Interviewer: The target is a metal-dependent hydrolase from Corynebacterium, with this sequence: MFSLQTWNLWWGGTKVDDGHRKMVDVVNNHGADIICTQECFKDCARAVFAETGYRHAQQDFDCAVSTRFDVDLIDTPTAPFATAAWVQVPTEHQKTRRVLVWSVHLAPWDYGPYAALNGEDPAVINVQPEERQRQEQIAQILELTAQLAEPEEPVIIAGDFNSPGTLDWTQRSDLPDYQWLPTDAPLKAGFTDAFRAIYPDAAAVWGDTWSPIEPLDKEPRDRIDFVFIKNLDVYTALTRGALVVGEEGYAAPELGGTSPAFTPIGSTASLIPDQAGNEYPSDHNIVEVQLMFRD

The starting minibinder has this sequence: MTSEELREKHEELTFRIADILLDYAENSDEMDDDDRELVEEKLYPAVENGENIQDMAKFALFYAREYGVDLEGIDQDDVDALEKFLSR

The two are predicted to dock like this:
């Protein structure tokens, strides 16, 4: 059994006062065996993982795989939106089993949920340049995965997809029925959405990962950070992030309530990353999973 | 503003920021040589050919901030709005 996290660092922690120290504290106190990061911003993430004793594989500016295990960066034509690495995960009797791990950061523009909530047709949204770009980016990652890994080998694609899950919208009566192609693509390729496998009822457990920074009346809450797994089983899943407290004693389960899927980092009074009392330095929640090899 | 108009505004703003940063990289004695080489390598294709301009927006804004580059002629509210869109 081993743990994995995905975490968008929000401009390498440069958006938050004392962000480097806060990132180091999060990794030291809450870090997983493997951490996929996005918005690494050259050396910002590298410095955090060097200080916390992680090995760090980063292709270009934006995406990294960091781990306590042996790791080998794979050179792929996916800069800056993805980094691939072989991670040697320890098993019994001093043996290892390699896992192909991707840290991904799909294009942020245009954000489809804004258009969808304004009543735009899915067929129109899915052909916009940025939606096609996200679809093309994940299609390339999946094609490369099929070239790099044997069919039975364990694979993890983790990161910021900038697109929600289709089930996350179709299971909620307060949202329009919508198909999100960038996050459907790994499912069609035989991957499992690890978080949603543990929490299959999206109406009961949102699992939102972006954004606790803006108030709910300015910014929706969406699950856009994913851990897709193939040839692995998921044992547990959760999100970690800042606890957000509203004017009326707000306690939405995924926004800092008592949700079994959410674990706060820092004080229950922390609301926004740029406040002096805030100990969580990002606008994305961490997604954390415990994974097992299949027999 | 329509989604198309907003995208065009962000693309135009990104082009302007990237162009200013390239000019800084070519003319500054204070920019680290490795950073200069990377900035030129990443931004010339975006500025000259329009390739991956939106992928380059975070990159350009990061280096402009790191070196305190004056984005003369660009409204800070427009920069702040672009940064918000890029923070996903």
């Amino acid at each position: 059994m081993f743990s994995l996290q995905t975490w968008n660092l929000w401009w390498g922690g440069t958006k938050v006062d004392d962000g480097h120290r806060k990132m180091v504290d999060v990794v030291n106190n809450h870090g997983a065996d493997i951490i996929c990061t996005q918005e690494c911003f050259k050396d910002c993430a590298r410095a955090v993982f060097a200080e916390t004793g992680y090995r760090h594989a980063q292709q270009d500016f934006d995406c990294a795989v960091s781990t306590r295990f042996d790791v080998d960066l794979i050179d792929t034509p996916t800069a800056p939106f993805a980094t691939a690495a072989w991670v040697q995960v320890p098993t019994e009797h001093q043996k290892t089993r390699r896992v192909l791990v991707w840290s991904v950061h799909l294009a942020p523009w245009d954000y489809g949920p804004y258009a969808a909530l304004n009543g735009e047709d899915p067929a129109v949204i899915n052909v916009q340049p940025e939606e096609r770009q996200r679809q093309e980016q994940i299609a390339q990652i999946l094609e490369l995965t099929a070239q790099l890994a044997e069919p039975e080998e364990p694979v993890i694609i983790a990161g910021d997809f900038n697109s929600p899950g289709t089930l996350d919208w179709t299971q909620r009566s307060d949202l329009p029925d919508y198909q999100w192609l960038p996050t459907d693509a790994p499912l069609k390729a035989g991957f499992t959405d690890a978080f949603r496998a543990i929490y299959p009822d999206a109406a009961a457990v949102w699992g939102d990962t972006w954004s606790p920074i803006e108030p709910l009346d300015k910014e929706p809450r969406d699950r856009i950070d994913f851990v897709f797994i193939k040839n692995l089983d998921v044992y547990t899943a959760l999100t970690r992030g800042a606890l957000v407290v509203g004017e009326e004693g707000y306690a939405a389960p995924e926004l800092g309530g008592t949700s079994p899927a959410f674990t706060p980092i820092g004080s229950t009074a922390s609301l926004i990353p740029d406040q002096a009392g805030n100990e969580y330095p990002s606008d994305h929640n961490i997604v954390e999973v415990q994974l097992m090899f299949r027999d | 503003m329509t989604s198309e108009e907003l995208r065009e505004k962000h693309e135009e703003l990104t082009f302007r920021i990237a162009d200013i940063l390239l000019d800084y990289a070519e003319n500054s004695d204070e920019m680290d040589d490795d950073d200069r080489e990377l900035v030129e390598e990443k931004l010339y294709p975006a500025v000259e050919n329009g390739e991956n301009i939106q992928d380059m927006a975070k990159f350009a804004l990061f280096y402009a901030r790191e070196y305190g580059v004056d984005l003369e002629g660009i409204d800070q509210d427009d920069v702040d709005a672009l940064e918000k869109f890029l923070s996903r």

Designer: All the structures and binding outcomes here are computed predictions, and none has been measured experimentally.

Interviewer: Is binding to the target diminished in the R88L variant?

Designer: Yes, it is predicted to be greatly diminished. The binder's terminal R88 lies against target Y111 and W210 and hydrogen-bonds to the backbone of target P108. Leucine yields no reliable model of the complex, perhaps because it lacks arginine's reach and polar tip.

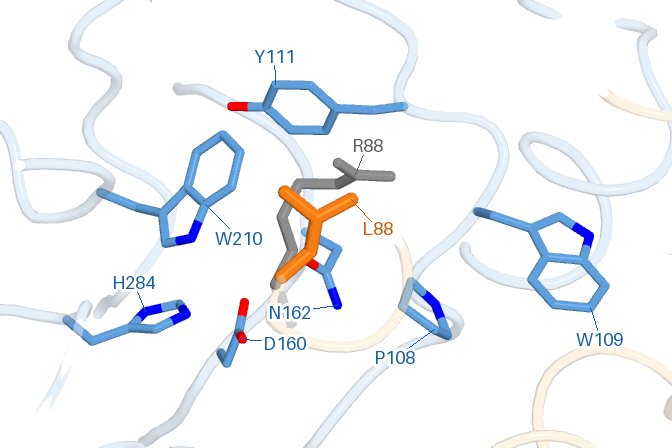
Binder substitution R88L, with the old side chain gray, the new one orange, and target residues including P108, Y111 and W210 blue. Here and below, any dashes link polar atoms that lie close in one sampled model; a bond that most other predictions lack is treated as absent in the text.

Interviewer: Is D35E+E83D likely to strengthen binding?

Designer: No, the prediction is neutral, so the parent sequence stays. Both residues remain acidic, keeping salt bridges from position 35 to target K42 and from position 83 to target K15. The shorter D83 gives up packing against target W11 at no evident net cost.

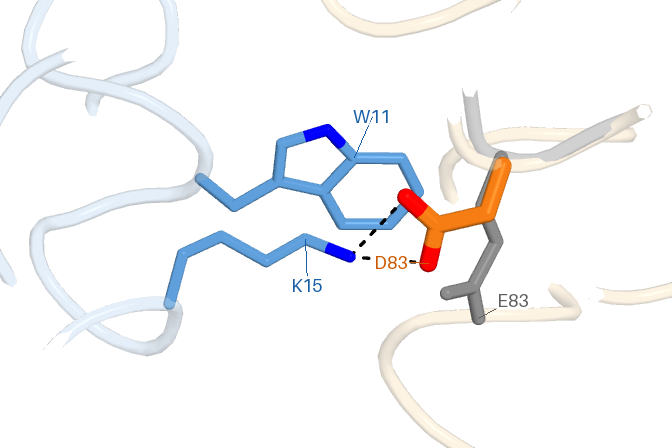
Binder substitution E83D beside target W11 and K15.

Interviewer: Rank D35K+L86R against the parent sequence. Which binds more strongly?

Designer: The parent sequence, by a wide predicted margin. D35K puts a positive charge where an acid pairs with target K42, while L86R puts one where leucine rests on target W109. Either could be harmful, but the variant cannot be placed confidently on the target, and their effects are not separable.

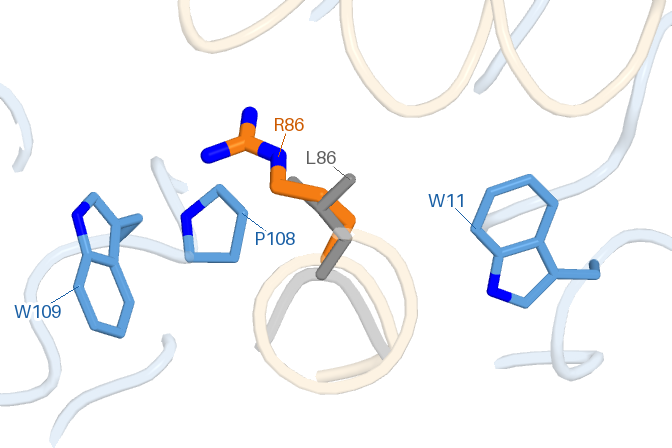
Binder substitution L86R with target W11, P108 and W109.

Interviewer: Is binding lost with L61Y+L86Y?

Designer: Predicted binding does decline. In the parent sequence, L61 touches target W11 and L86 touches target W109. Tyrosines may be too bulky or polar for these spots, although there is no dependable bound structure to show it.

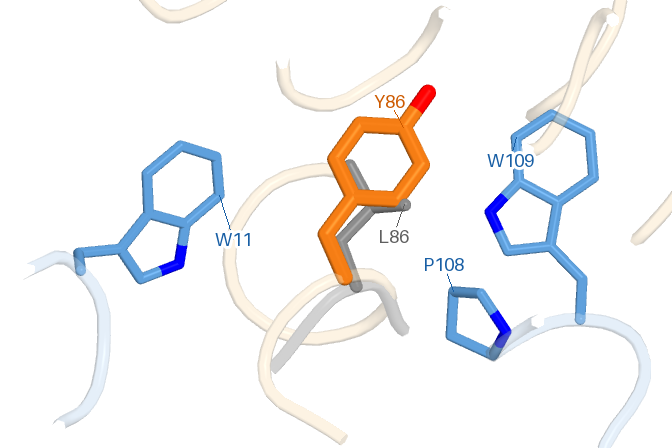
Binder substitution L86Y with target W11, P108 and W109.

Interviewer: Suppose S87Y+R88W were present. Would this become a poorer binder?

Designer: Yes, a far poorer one in the prediction. Binder S87 hydrogen-bonds to target W10, and the backbone of binder R88 bonds to target N162 and H284. With both replaced, no convincing bound arrangement emerges. I suspect the tail cannot accommodate these large rings together.

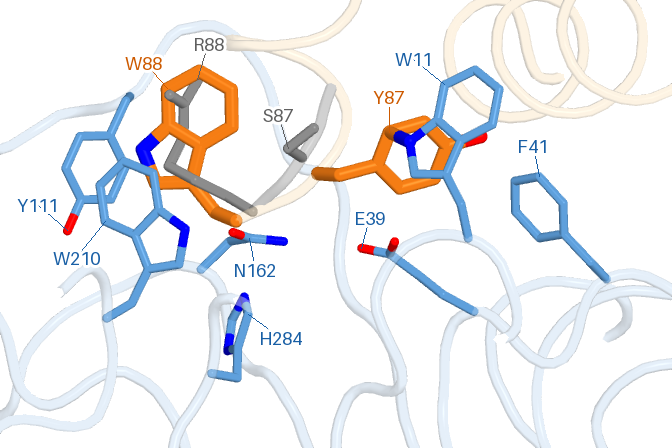
Binder substitutions S87Y+R88W among target residues including W11, Y111, W210 and H284.

Interviewer: Does E4A+E83L diminish binding?

Designer: Yes, computed binding falls sharply, and the variant's position on the target is uncertain. Binder E4 has no steady target partner, whereas E83 packs against target W11 and pairs with target K15. Losing that acid is the likelier cause, though the substitutions come together.

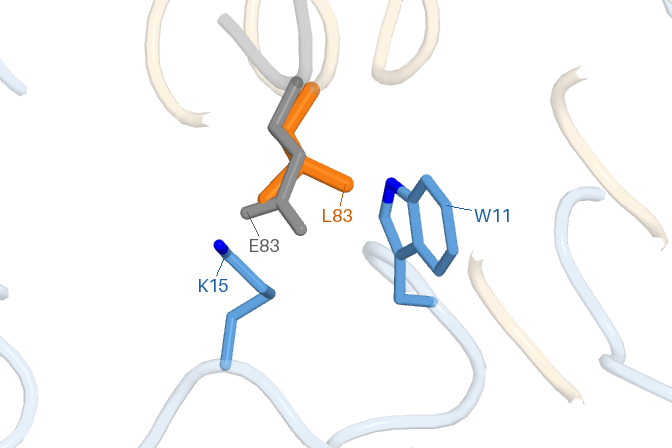
Binder substitution E83L beside target W11 and K15.

Interviewer: Is K58T likely to strengthen binding?

Designer: No, it is predicted to be about neutral and is not kept. Threonine loses lysine's salt bridge to target E39 and hydrogen bond to target H105, and binder R7 loses its bridge to target D110. T58 still touches target F41 and adds W11, which may compensate.

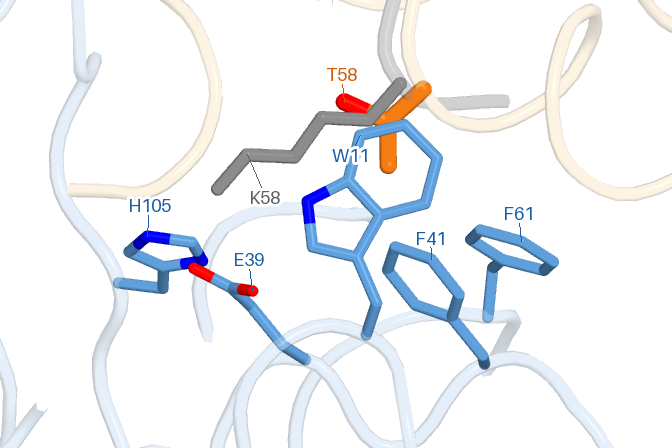
Binder substitution K58T with target W11, E39, F41, F61 and H105.

Interviewer: Which binds more strongly, F85R or the parent sequence?

Designer: The variant is predicted to be stronger. Like phenylalanine, arginine lies against target W109, but it also forms a salt bridge with target D110. A long cationic side chain seems well suited to an aromatic ring beside an acid. Elsewhere, binder Q54 gains a hydrogen bond to target Q133, while binder K58 loses its bond to target H105. F85R joins the parent sequence.

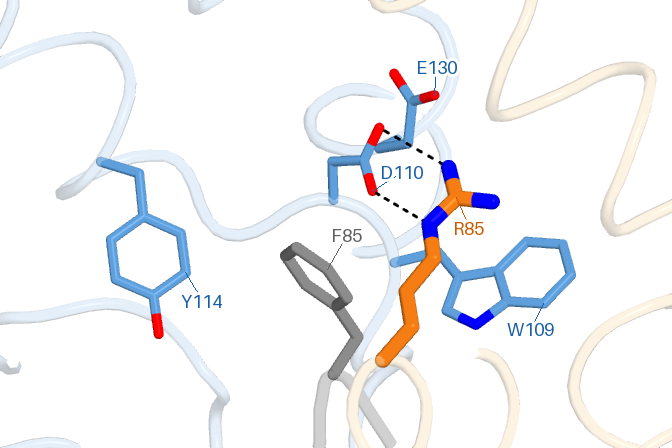
Binder substitution F85R with target W109, D110, Y114 and E130.

Interviewer: Is binding lost with F59I?

Designer: No, modelled binding is preserved. Both side chains pack against target F61, suggesting that this contact needs a hydrophobic surface but not necessarily a ring. With nothing gained, the binder keeps F59.

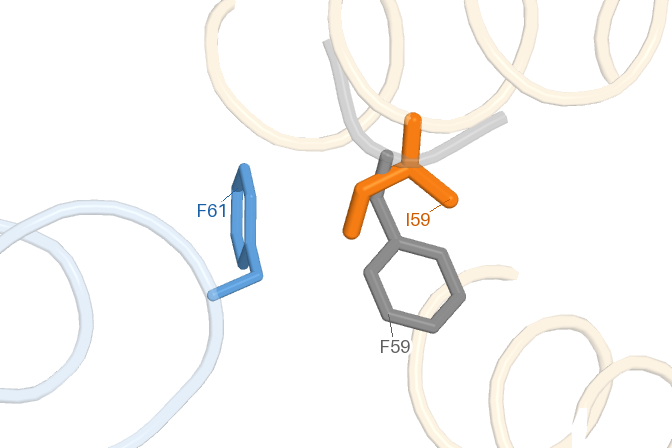
Binder substitution F59I beside target F61.

Interviewer: Suppose L61Y were present on its own. Would the binder be poorer?

Designer: Yes, it is expected to be poorer. Tyrosine still meets target W11, but other contacts shift. Binder K42 loses its salt bridge to target D60 and binder I53 leaves target W109, while new packing appears, including binder A57 against W109. The larger ring may nudge the binder into a less favorable fit.

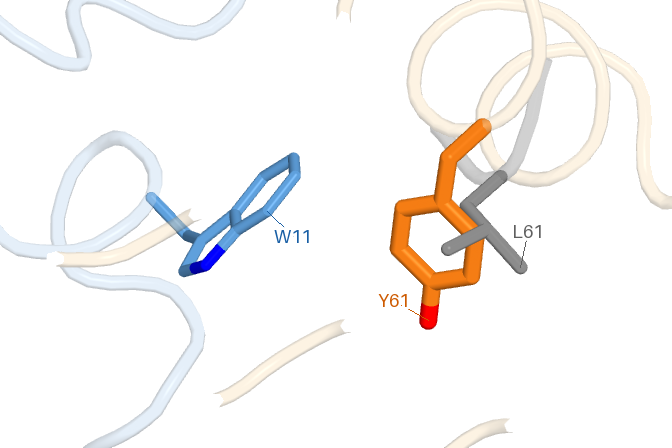
Binder substitution L61Y beside target W11.

Interviewer: Is binding diminished in the R85Y+S87M variant?

Designer: Yes, the predicted loss is large. Y85 stays against target W109 but cannot form the salt bridge to target D110. M87 trades serine's hydrogen bond, which in this parent sequence goes to target W11, for packing against target W10 and a backbone bond to target W210. The missing charge plausibly matters, but methionine may share the blame.

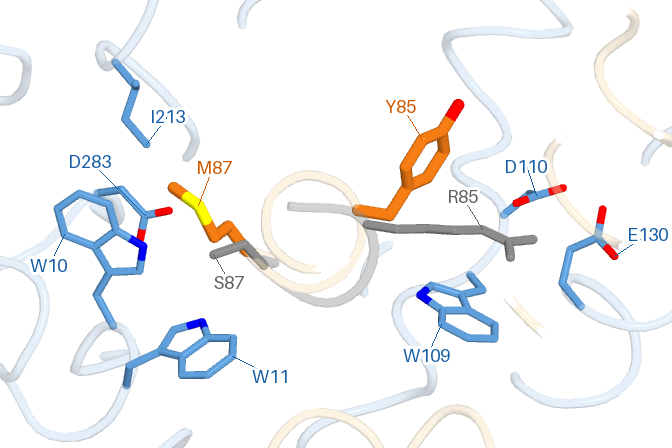
Binder substitutions R85Y+S87M among target residues including W10, W11, W109 and D110.

Interviewer: Is S87R likely to improve binding?

Designer: No, it comes out about even in the prediction, so S87 stays. Arginine replaces the hydrogen bond to target W11 with packing against target W210 and a salt bridge to target E214. Binder R88 gains contacts with target Y114 and I224 but loses its bond to P108, and binder K84 loses its bridge to target E219. The gains and losses seem to cancel.

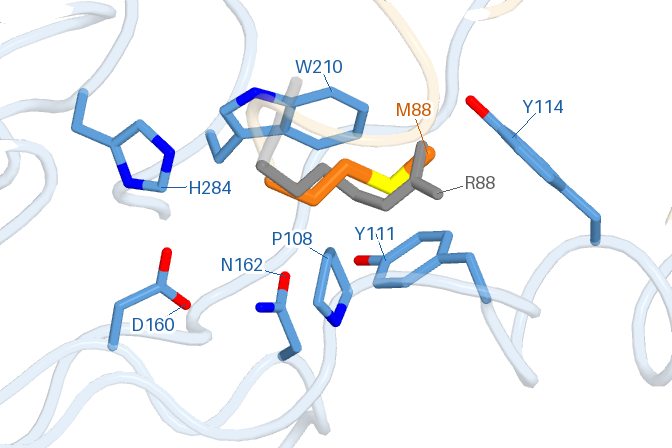
Binder substitution S87R is shown in a separate close-up; this view shows R88M with target P108, Y111, Y114 and W210.

Interviewer: And how does R88M rank against the parent sequence?

Designer: The parent sequence is predicted to bind more strongly. Methionine packs against target Y111, Y114 and W210, and its backbone bonds to target H105 and N162, but arginine's hydrogen bond to the target P108 backbone is gone. A flexible nonpolar chain apparently replaces only part of what arginine offers.

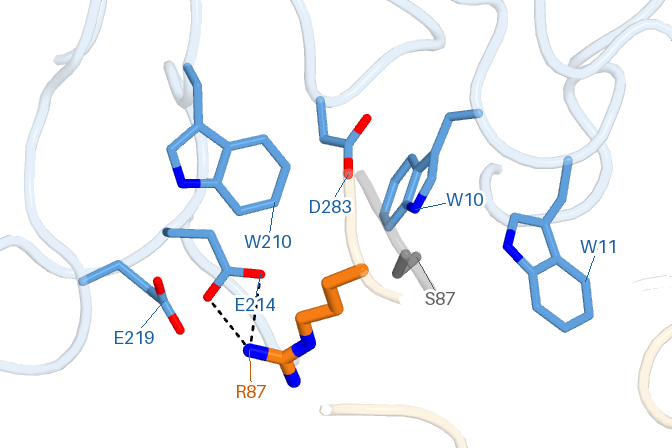
Binder substitution S87R among target residues including W11, W210, E214 and E219.

Interviewer: Is any binding lost with R65E?

Designer: No, predicted binding holds about level. Binder R65 sits near the like charge of target K15, and glutamate turns that into a salt bridge. This looks favorable, so the contacts do not explain the lack of improvement. R65 stays.

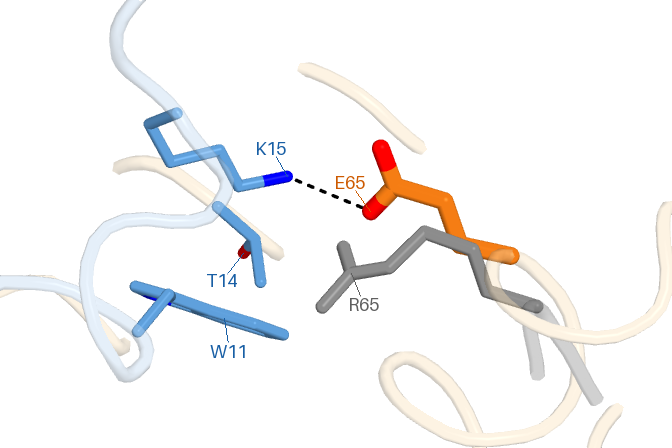
Binder substitution R65E with target W11, T14 and K15.

Interviewer: Would R7V+R88K make this a poorer binder?

Designer: Yes, according to the prediction. Binder R7 forms salt bridges with target D110 and E130, whereas valine only grazes D110. K88 keeps a positive charge and packs against target Y111, Y114 and W210, but lacks the bond to P108. Either substitution could account for the decline.

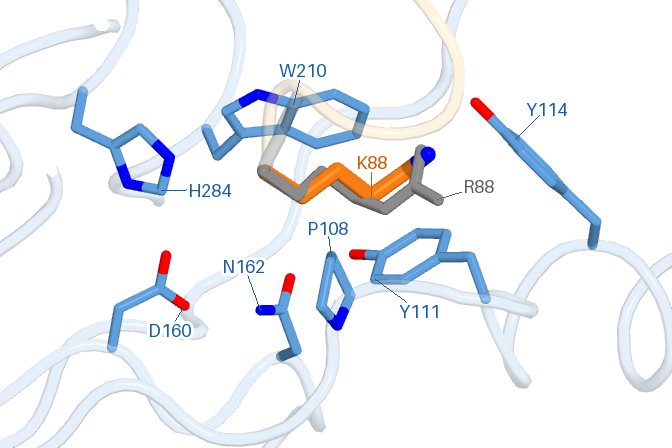
Binder substitution R88K among target residues including P108, Y111, Y114 and W210.

Interviewer: Is binding diminished with S3R+D55H?

Designer: No, it is predicted to be greatly enhanced. Binder S3 has no steady contact, while arginine reaches target E120 for a salt bridge and rests against Q128. Binder D55 touches target P80 but sits near the like charge of target D62. Histidine removes that mismatch, packs against target P80, F81 and A107, and hydrogen-bonds to the target H105 backbone. Binder N52 also gains contacts with target A79 and P80, although binder K58 loses a bridge to target D62 and binder S87 its bond to target W11. Both substitutions may contribute, and both enter the parent sequence.

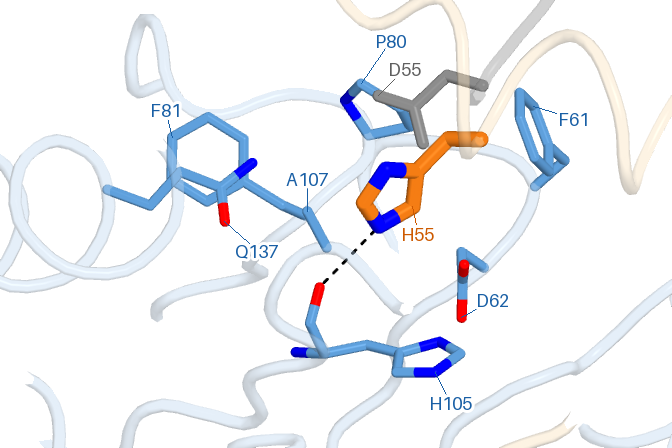
Binder substitution D55H among target residues including D62, P80, F81, H105 and A107.

Interviewer: Is Q54V+R85M likely to strengthen binding?

Designer: No, it is expected to weaken it severely. Both new side chains still touch target W109, but valine loses glutamine's hydrogen bonds to target Q133 and the W109 backbone, and methionine loses the salt bridges to target D110 and E130. Binder N52 and H55 also lose their bonds to the target backbone. Packing alone seems insufficient here, though neither substitution is isolated.

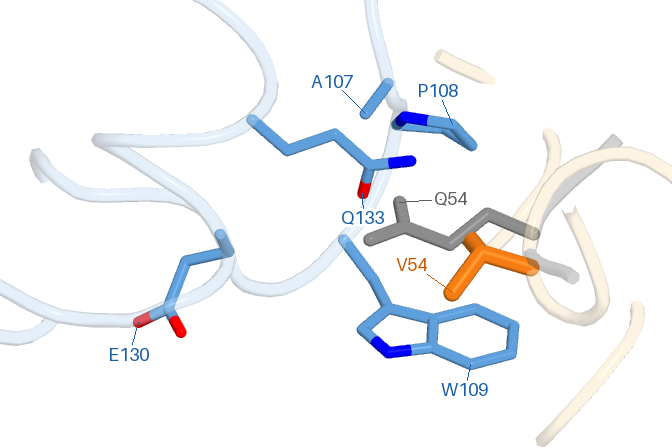
Binder substitution Q54V with target A107, P108, W109, E130 and Q133.

Interviewer: Which design is best overall?

Designer: The one carrying S3R+D55H+F85R, which has a confidently modelled interface and is predicted to bind far better than the start: MTREELREKHEELTFRIADILLDYAENSDEMDDDDRELVEEKLYPAVENGENIQHMAKFALFYAREYGVDLEGIDQDDVDALEKRLSR

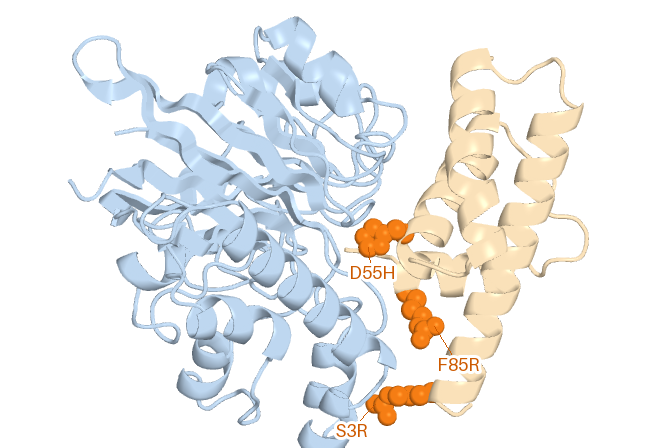
The whole final complex, with the target pale blue, the binder pale orange, and binder R3, H55 and R85 as orange spheres.

Interviewer: What does this target want from a binder?

Designer: The predictions favor packing against its aromatic loop residues, combined with matched charges and hydrogen bonds. Arginine does best among the residues tried at binder position 85, between target W109, D110 and E130, and at position 88, against target Y111 and W210. Leucine is preferred to tyrosine at position 61, beside target W11.

Paired substitutions give less direct support to binder R3 and R7 facing target E120 and E130, hydrogen-bonding Q54 and H55 along the target loop from H105 to W109, and L86 against W109. They also favor acids at binder positions 35 and 83, opposite target K42 and K15.

The binder tolerates K58T, F59I, R65E and S87R, and the last two show that a new salt bridge need not improve predicted binding. The predictions argue against swapping the main polar contacts for purely hydrophobic ones, placing a positive charge at position 35 together with one at 86, or crowding position 61 and the binder's tail with large rings.